# Nanobody edits against a bacterial HIT family protein

Target, a bacterial HIT family protein: MKKCLFCRLPEEAIIAENELAFAVYDKYPVNPGHTLIIPRRHYSSYFDVTEDELLAFHRLIGDVKRLLDAEFKPDGYNVGVNVGEPAGQVIWHVHLHVIPRFKGDSPRPGGLRRVKRPVTPWEREAEE

Starting nanobody: EVQLVESGGGLVQAGGSLRLSCVASGITISDHMLAWYRQPPGNERDWVATIIREVTIYADSVKGRFTVSRDNAKNTLYLQMNSLEPEDTATYYCWDRRTRIWGQGTLVTVSS

Predicted structure:
């Protein structure tokens, strides 16, 4: 990777932002509306987050949830962060996942207990 | 064919107000996620606001001063800009997320 993918995203990729963070849809969504919350500052570990950044993330997630509720009407959400290679971190710029969940999107929903399972993307069938 | 056409830009003094319009064709604005962006001279585009159905969200820099609304009968999105400041000077664009179509832009210049 020549440069960090999250340090320079096209503005049209951003669906919401504030002073310290921005939100984009995940390029490889597991469910419709799968969104990333990304700090403007480049750092690799969530545990290096500042208190101001935590507040900014929380406010931004609220805005994103309002947008996703309006567009997709999900039945729930998983919110989380991968920290470190064994946890699946591939891009070394902090990003939090906001994953809309839908009734029937998994044969056996297990929440975060299933993080060691393979990913199976799901798409809601198109309606007329 | 999807088209978005902005209008209402112009020169205004600091503290003043303008209302921008974005007339849409080829889409129904009430069914689409639409956004306002602005591009200050010599800079990148900045997000201003997003609307989907009854939900609007705003960039911090414009909260309390800008209001997005729409007239579904005219298939038109509006941006009411109040308490304008020189840093609001930019070309303003409307954008449809689903089709990724931009309007041509309308220039707003705020003089001190």
């Amino acid at each position: 990777m020549k440069k960090c993918l999250f340090c320079r995203l096209p503005e049209e990729a951003i669906i919401a932002e504030n002073e310290l963070a921005f939100a984009v849809y995940d390029k490889y969504p597991v469910n419709p509306g799968h969104t990333l919350i990304i700090p403007r500052r480049h750092y690799s570990s969530y545990f290096d987050v500042t208190e101001d950044e935590l507040l900014a993330f929380h406010r931004l997630i609220g805005d994103v949830k309002r947008l996703l509720d309006a567009e997709f009407k999900p039945d729930g959400y998983n919110v989380g962060v991968n920290v470190g290679e064994p946890a699946g971190q591939v891009i070394w710029h902090v990003h939090l996942h906001v994953i809309p969940r839908f009734k029937g999107d998994s044969p056996r929903p297990g929440g975060l207990r299933r993080v060691k399972r393979p990913v199976t993307p799901w798409e809601r069938e198109a309606e007329e | 064919e999807v088209q978005l056409v902005e209008s209402g830009g112009g020169l205004v003094q600091a503290g003043g107000s303008l209302r921008l319009s974005c007339v849409a064709s080829g889409i129904t604005i009430s069914d689409h996620m639409l956004a306002w962006y602005r591009q200050p001279p010599g800079n990148e585009r900045d997000w201003v606001a997003t609307i989907i159905r009854e939900v609007t969200i705003y960039a911090d820099s414009v909260k309390g001063r800008f209001t997005v609304s729409r007239d579904n009968a005219k298939n038109t999105l509006y941006l009411q800009m109040n308490s304008l400041e020189p840093e609001d000077t930019a070309t303003y664009y409307c954008w449809d997320r689903r089709t990724r179509i931009w309007g041509q832009g309308t220039l707003v210049t705020v003089s001190s």

The site combined a target helix carrying D63, R66, L67, A70 and E71 with a loop and strand running from E12 to N18. Nanobody CDR2 faced mainly the helix, while CDR3 and the framework lay near the loop and strand. Every structure and outcome described here was computed, and none was measured.

Residues are numbered sequentially along each chain, without an antibody scheme. All edits were in the nanobody, and each mutant was built on and compared with the reference, the best design up to that point.

## CDR2 and the helix

The first mutant carried I52R, replacing an isoleucine that lay against target L67, A70 and E71. Predicted affinity was far lower. The complex could not be modelled reliably, perhaps because a long, charged side chain suited the nonpolar surface of L67 and A70 poorly.

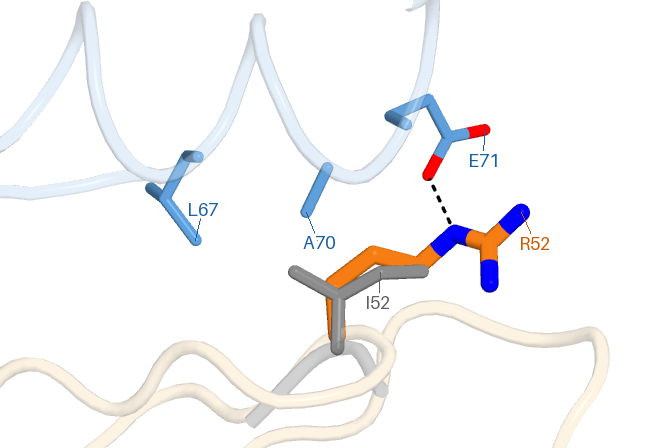
I52R near target L67, A70 and E71, with the old side chain gray, the new one orange and target residues blue. Here and below, any dashes link polar atoms that lie close in one sampled model; some don't hold up in repeat predictions, and the text doesn't count them.

I52R was next paired with R97E, at a CDR3 arginine that rested on target Y25. This mutant was also expected to be a far weaker binder. Its placement was uncertain, and since I52R alone had done as much, the effect of the glutamate was unknown.

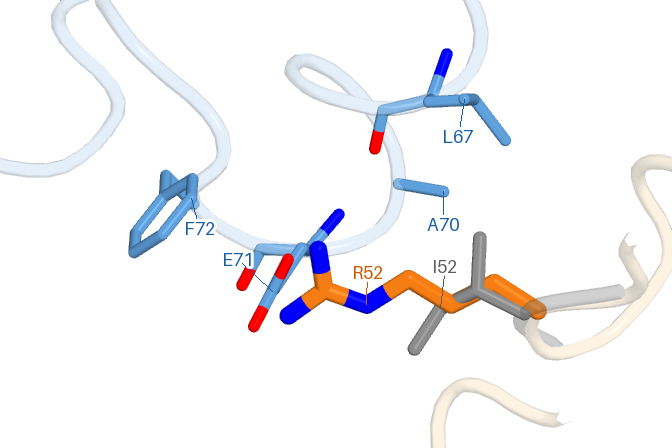
I52R laid onto the reference pose, near target L67, A70, E71 and F72.

I57V shortened a side chain that touched target A16, D63 and L67. Predicted affinity was higher, and the mutant became the reference. Valine kept D63 and L67 but no longer reached A16. The contacts did not explain the gain, though the smaller residue may have fitted more easily.

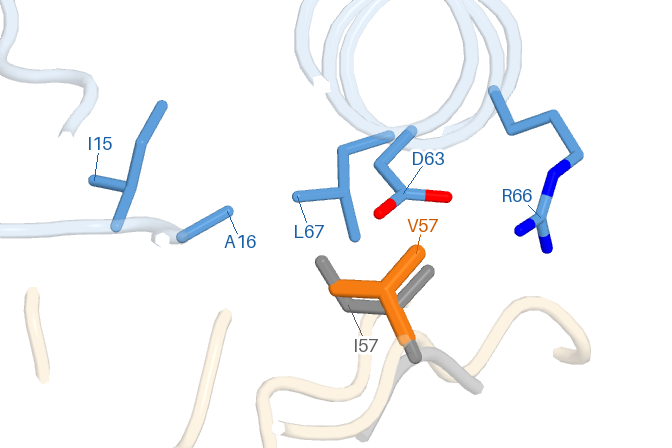
I57V beside target A16, D63 and L67.

I52V, V55A and W95Y were made together. I52 had touched target L67, A70 and E71, V55 had covered target R66, L67 and A70, and W95 had leaned on target E12. The mutant was expected to be a stronger binder, and all three edits were carried forward. V52 retained L67 and E71, A55 only L67, and Y95 still met E12. Elsewhere, nanobody R53 settled against target A70, and R97 gained a hydrogen bond to the target's I14 backbone. Smaller side chains may have let the loops sit closer, but no single edit could be credited.

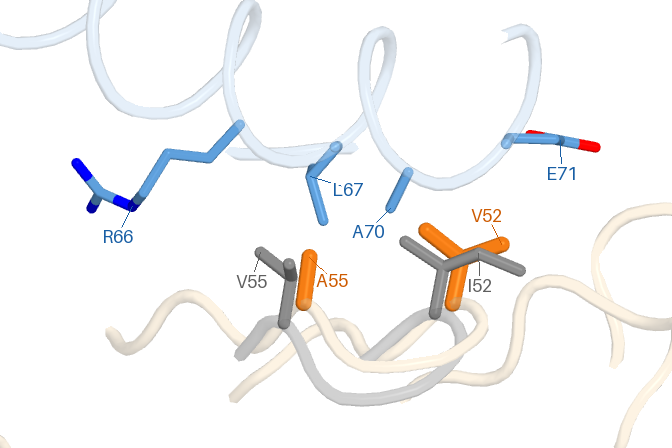
I52V and V55A against target R66, L67, A70 and E71.

## Contacts with the target backbone and L67

T50F and R97L altered residues that hydrogen-bonded to the target backbone: T50 at I15, while also touching L67, and R97 at E12 and I14, while resting on I15. Predicted affinity fell steeply, and no dependable complex emerged. Neither new side chain could form hydrogen bonds, a plausible cause at either position.

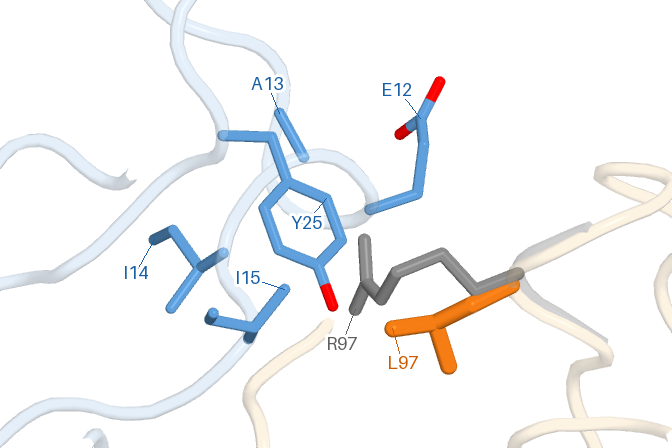
R97L laid onto the reference pose, near target E12 to I15 and Y25.

Another mutant combined A55D, V57S and R97D. A55 had touched target L67, V57 target D63 and L67, and R97 the target's E12–I15 stretch. It was expected to be a much weaker binder and had no well-defined position. Polar groups against L67 and added negative charge near an acidic surface could both have contributed.

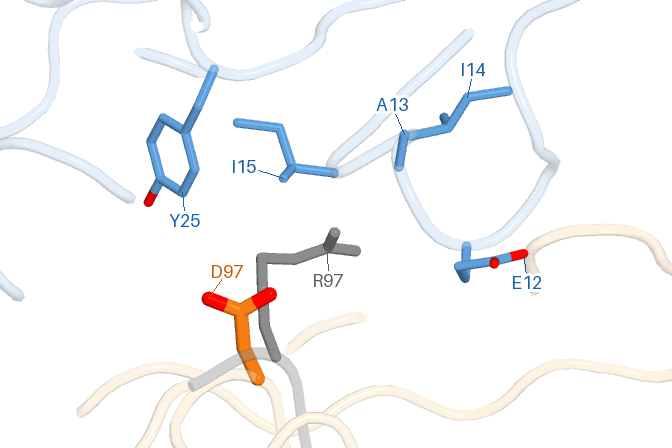
R97D laid onto the reference pose, near target E12 to I15 and Y25.

A55L enlarged the alanine beside target L67. Predicted affinity was far lower, with no trustworthy binding geometry. Alanine and valine had both been accommodated here, so leucine was probably too long for the space against the helix.

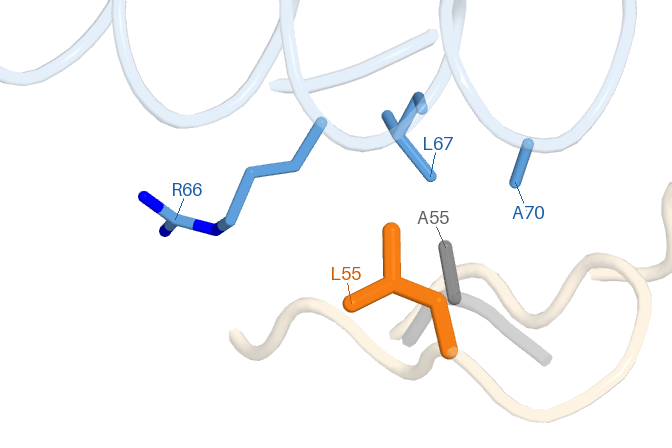
A55L near target R66, L67 and A70.

T50D replaced the threonine that linked the target's I15 backbone and L67. A far weaker binder was predicted. The nanobody adopted a different pose, in which D50 only grazed target V30. Aspartate cannot donate a hydrogen bond as threonine does, and burying its charge beside L67 was probably costly.

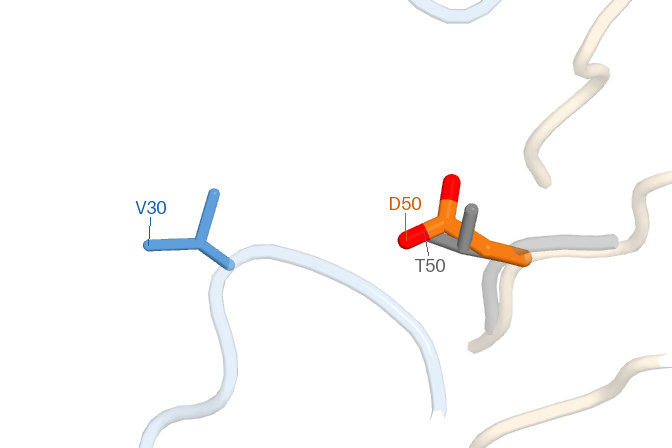
T50D near target V30, with the old binder laid onto the new pose.

R97S removed the long side chain that reached the target's E12–I15 stretch. Predicted affinity was lower. S97 made no lasting contact, presumably being too short, and a new hydrogen bond from nanobody Y95 to the target's E12 backbone apparently did not compensate.

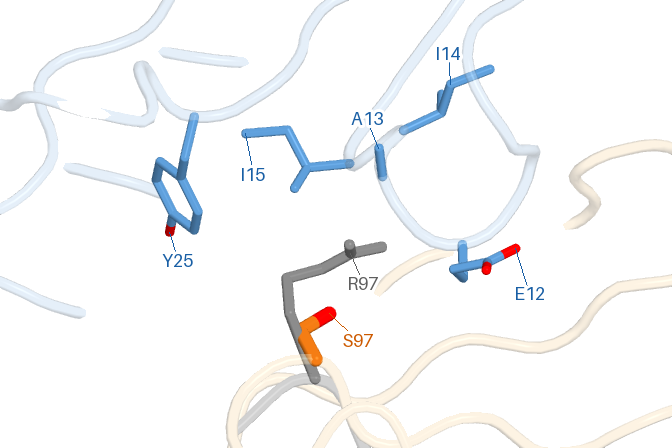
R97S opposite target E12 to I15 and Y25.

## The CDR2 tip and CDR3 position 97

R53K, A55Y and T56L were introduced together. R53 had lain against target A70 and hydrogen-bonded to its backbone, close to the like-charged target K73. A55 had touched target L67, and T56 had brushed target R66. The mutant was expected to bind far more weakly and could not be placed with confidence. Given the A55L result, the bulky tyrosine was a likely culprit, although it was not tested alone.

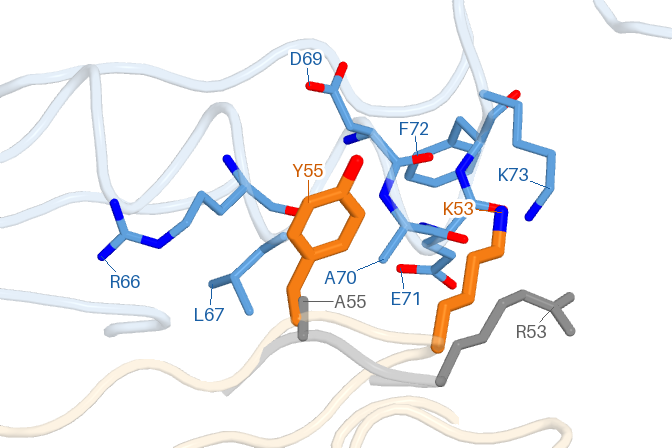
R53K and A55Y laid onto the reference pose, near target R66, L67 and D69 to K73.

V52R and R97H changed the valine on target L67 and E71 and the arginine on the target's E12–I15 stretch. Predicted affinity was lower. R52 formed a salt bridge with E71 and touched A70 but left L67, while H97 touched I15 without the arginine's hydrogen bonds. Arginine could therefore fit at 52 in this background, but its salt bridge apparently did not offset the losses.

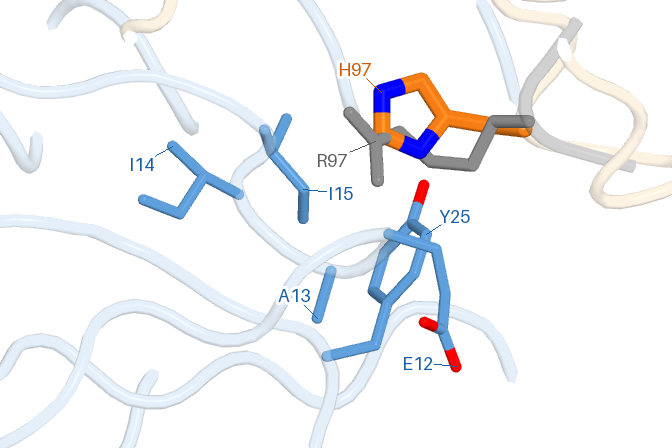
R97H, made with V52R, beside target E12 to I15 and Y25.

R97H was then combined with A55V, at the alanine that touched only target L67. Predicted affinity was far higher, and this mutant became the reference. The restored V55 covered target R66, L67 and A70, and H97 lay against target A13 and I15. Nanobody M33 gained target L67 and E71, and W47 gained target I14, whereas Y37 lost target E11 and Y95 left target E12. Fuller nonpolar contact across the site was the likely benefit. Neither edit was isolated, but the result suggested that V52R had handicapped the preceding mutant.

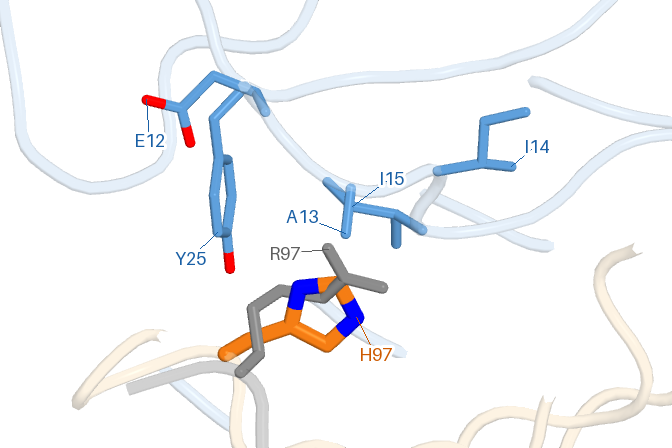
R97H, made with A55V, beside target E12 to I15 and Y25.

T50V and R53L removed the side-chain polarity of residues that hydrogen-bonded to the target backbone at I15 and A70, respectively. A much weaker binder was expected, and the modelled pose was unreliable. Valine matches threonine in shape but lacks its hydroxyl, so the lost bond to I15 may have mattered, though R53L could have shared the blame.

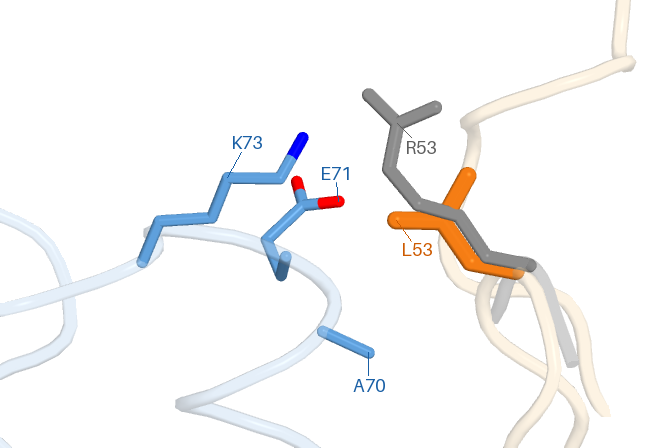
R53L laid onto the reference pose, near target A70, E71 and K73.

## CDR3 and the loop around A13

Y95F removed the hydroxyl from a tyrosine resting on target A13. Predicted affinity was lower. F95 touched target E12 instead, and nanobody Y37 and R45 met target E11. Meanwhile nanobody M33, V52 and H97 lost target L67, A70 and A13, respectively. The hydroxyl may have helped set the nanobody's position, although no hydrogen bond from it was evident in the reference.

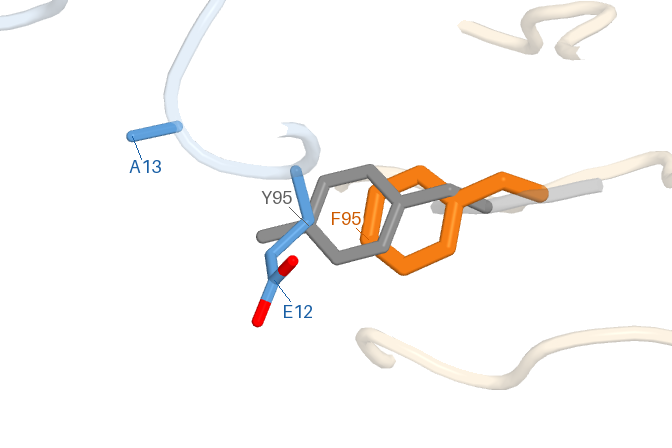
Y95F beside target E12 and A13.

H97M replaced the ring lying against target A13 and I15 with a flexible, nonpolar chain. The mutant was expected to be a far weaker binder, and no convincing complex was obtained. Histidine's compact shape and polarity may have suited this stretch of exposed backbone better.

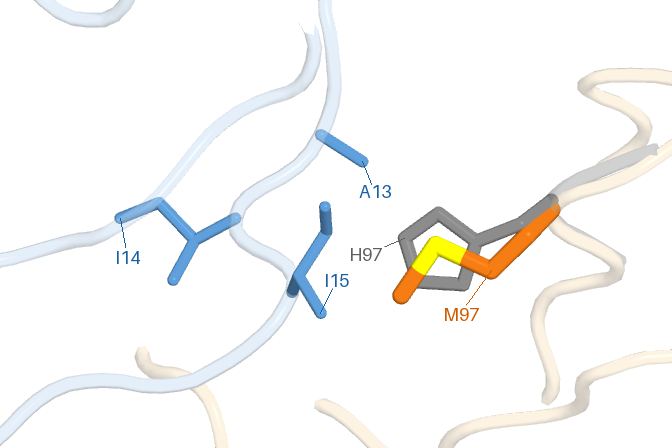
H97M laid onto the reference pose, near target A13, I14 and I15.

D31Y and Y95T changed a CDR1 aspartate that only skimmed target E71 and the tyrosine on target A13. Predicted affinity dropped sharply, and the binding mode was uncertain. Loss of the aromatic ring at 95 was a plausible cause, but the added bulk at 31 could not be excluded.

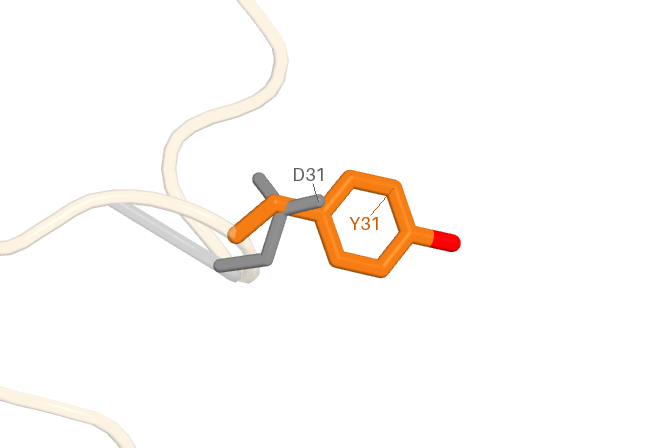
D31Y laid onto the reference pose, with no target residue close enough to be drawn.

## The CDR2 flanks and the interface rim

T56Y, V57P and R100W were combined. The T56 backbone had hydrogen-bonded to target R66, V57 had touched target D63 and L67, and R100 had formed a salt bridge with target E12. The mutant was expected to be a far weaker binder, with no credible placement. Proline may have distorted CDR2, and tryptophan could not keep the salt bridge, but these effects were not separated.

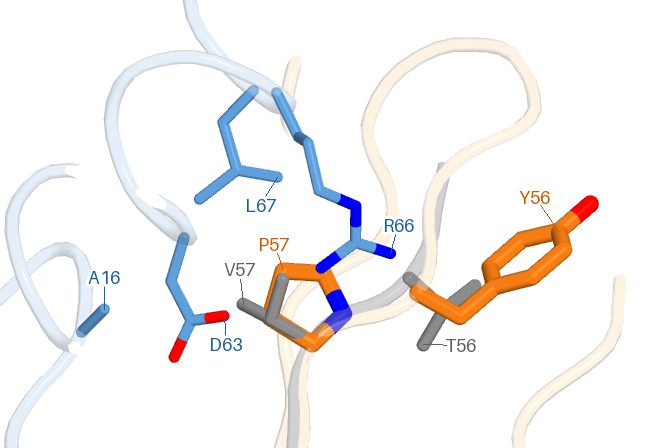
V57P and T56Y laid onto the reference pose, near target A16, D63, R66 and L67.

T50P replaced the threonine contacting the target's I15 backbone and L67. Predicted affinity was far lower, and the pose was unresolved. Like the other replacements at 50, proline lacked the hydroxyl, and it may also have disrupted the nanobody strand.

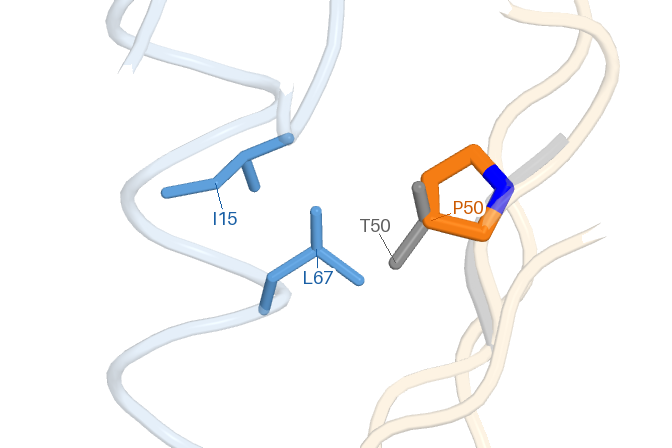
T50P laid onto the reference pose, near target I15 and L67.

D31E and R53S altered the aspartate at the edge of target E71 and the arginine bonded to the target's A70 backbone. Predicted affinity was essentially unchanged, and the reference was retained. E31 remained marginal, S53 scarcely reached A70, and nanobody V55 lost target L67. Relief of repulsion from target K73 may have balanced the lost contacts.

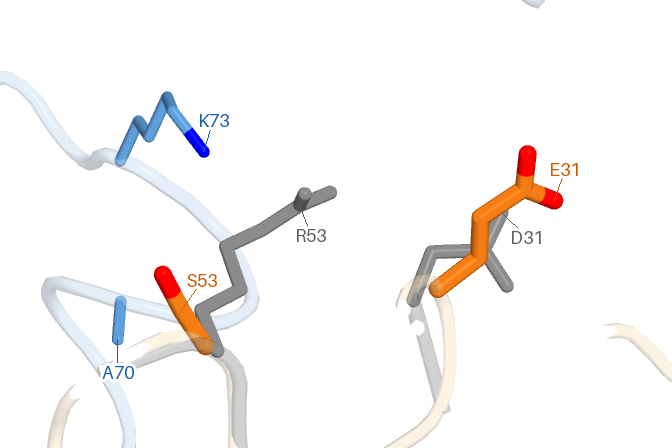
R53S and D31E, with target A70 and K73.

## What the predictions favored

The best design was the A55V/R97H mutant, which differed from the start by I52V, I57V, W95Y and R97H. Its interface was confidently modelled, and its predicted affinity was far higher than that of the start.

Final nanobody: EVQLVESGGGLVQAGGSLRLSCVASGITISDHMLAWYRQPPGNERDWVATIVREVTVYADSVKGRFTVSRDNAKNTLYLQMNSLEPEDTATYYCYDHRTRIWGQGTLVTVSS

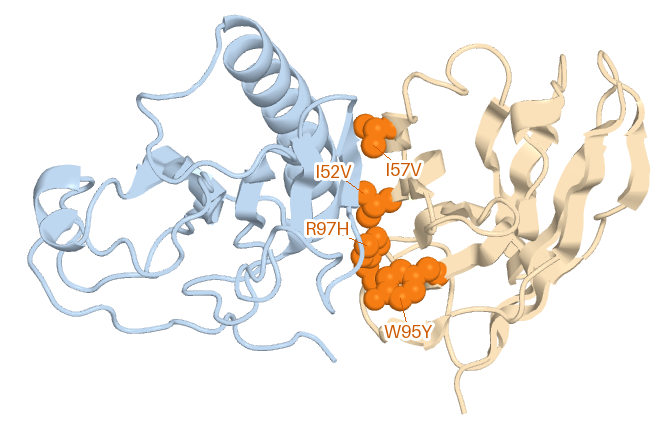
The final complex, with the target pale blue, the nanobody pale orange and side chains that differ from the start as orange spheres.

Against the target helix around L67, the predictions favored compact nonpolar side chains: valines at nanobody positions 52, 55 and 57, supported by M33. At 50 they favored threonine, which could both touch target L67 and hydrogen-bond to the I15 backbone. Near target A13 and I15, they preferred polar aromatic rings, tyrosine at 95 and histidine at 97, the latter together with V55.

Nanobody Y37 and W47 also held the target's I14–E17 segment, and R98 and R100 paired with target E71 and E12, though none was tested alone. Positions 31 and 53 tolerated the paired change to glutamate and serine. The changes to avoid, on these predictions, were arginine at 52, anything larger than valine at 55, replacement of T50, loss of the hydroxyl at 95, and a very short or purely nonpolar side chain at 97.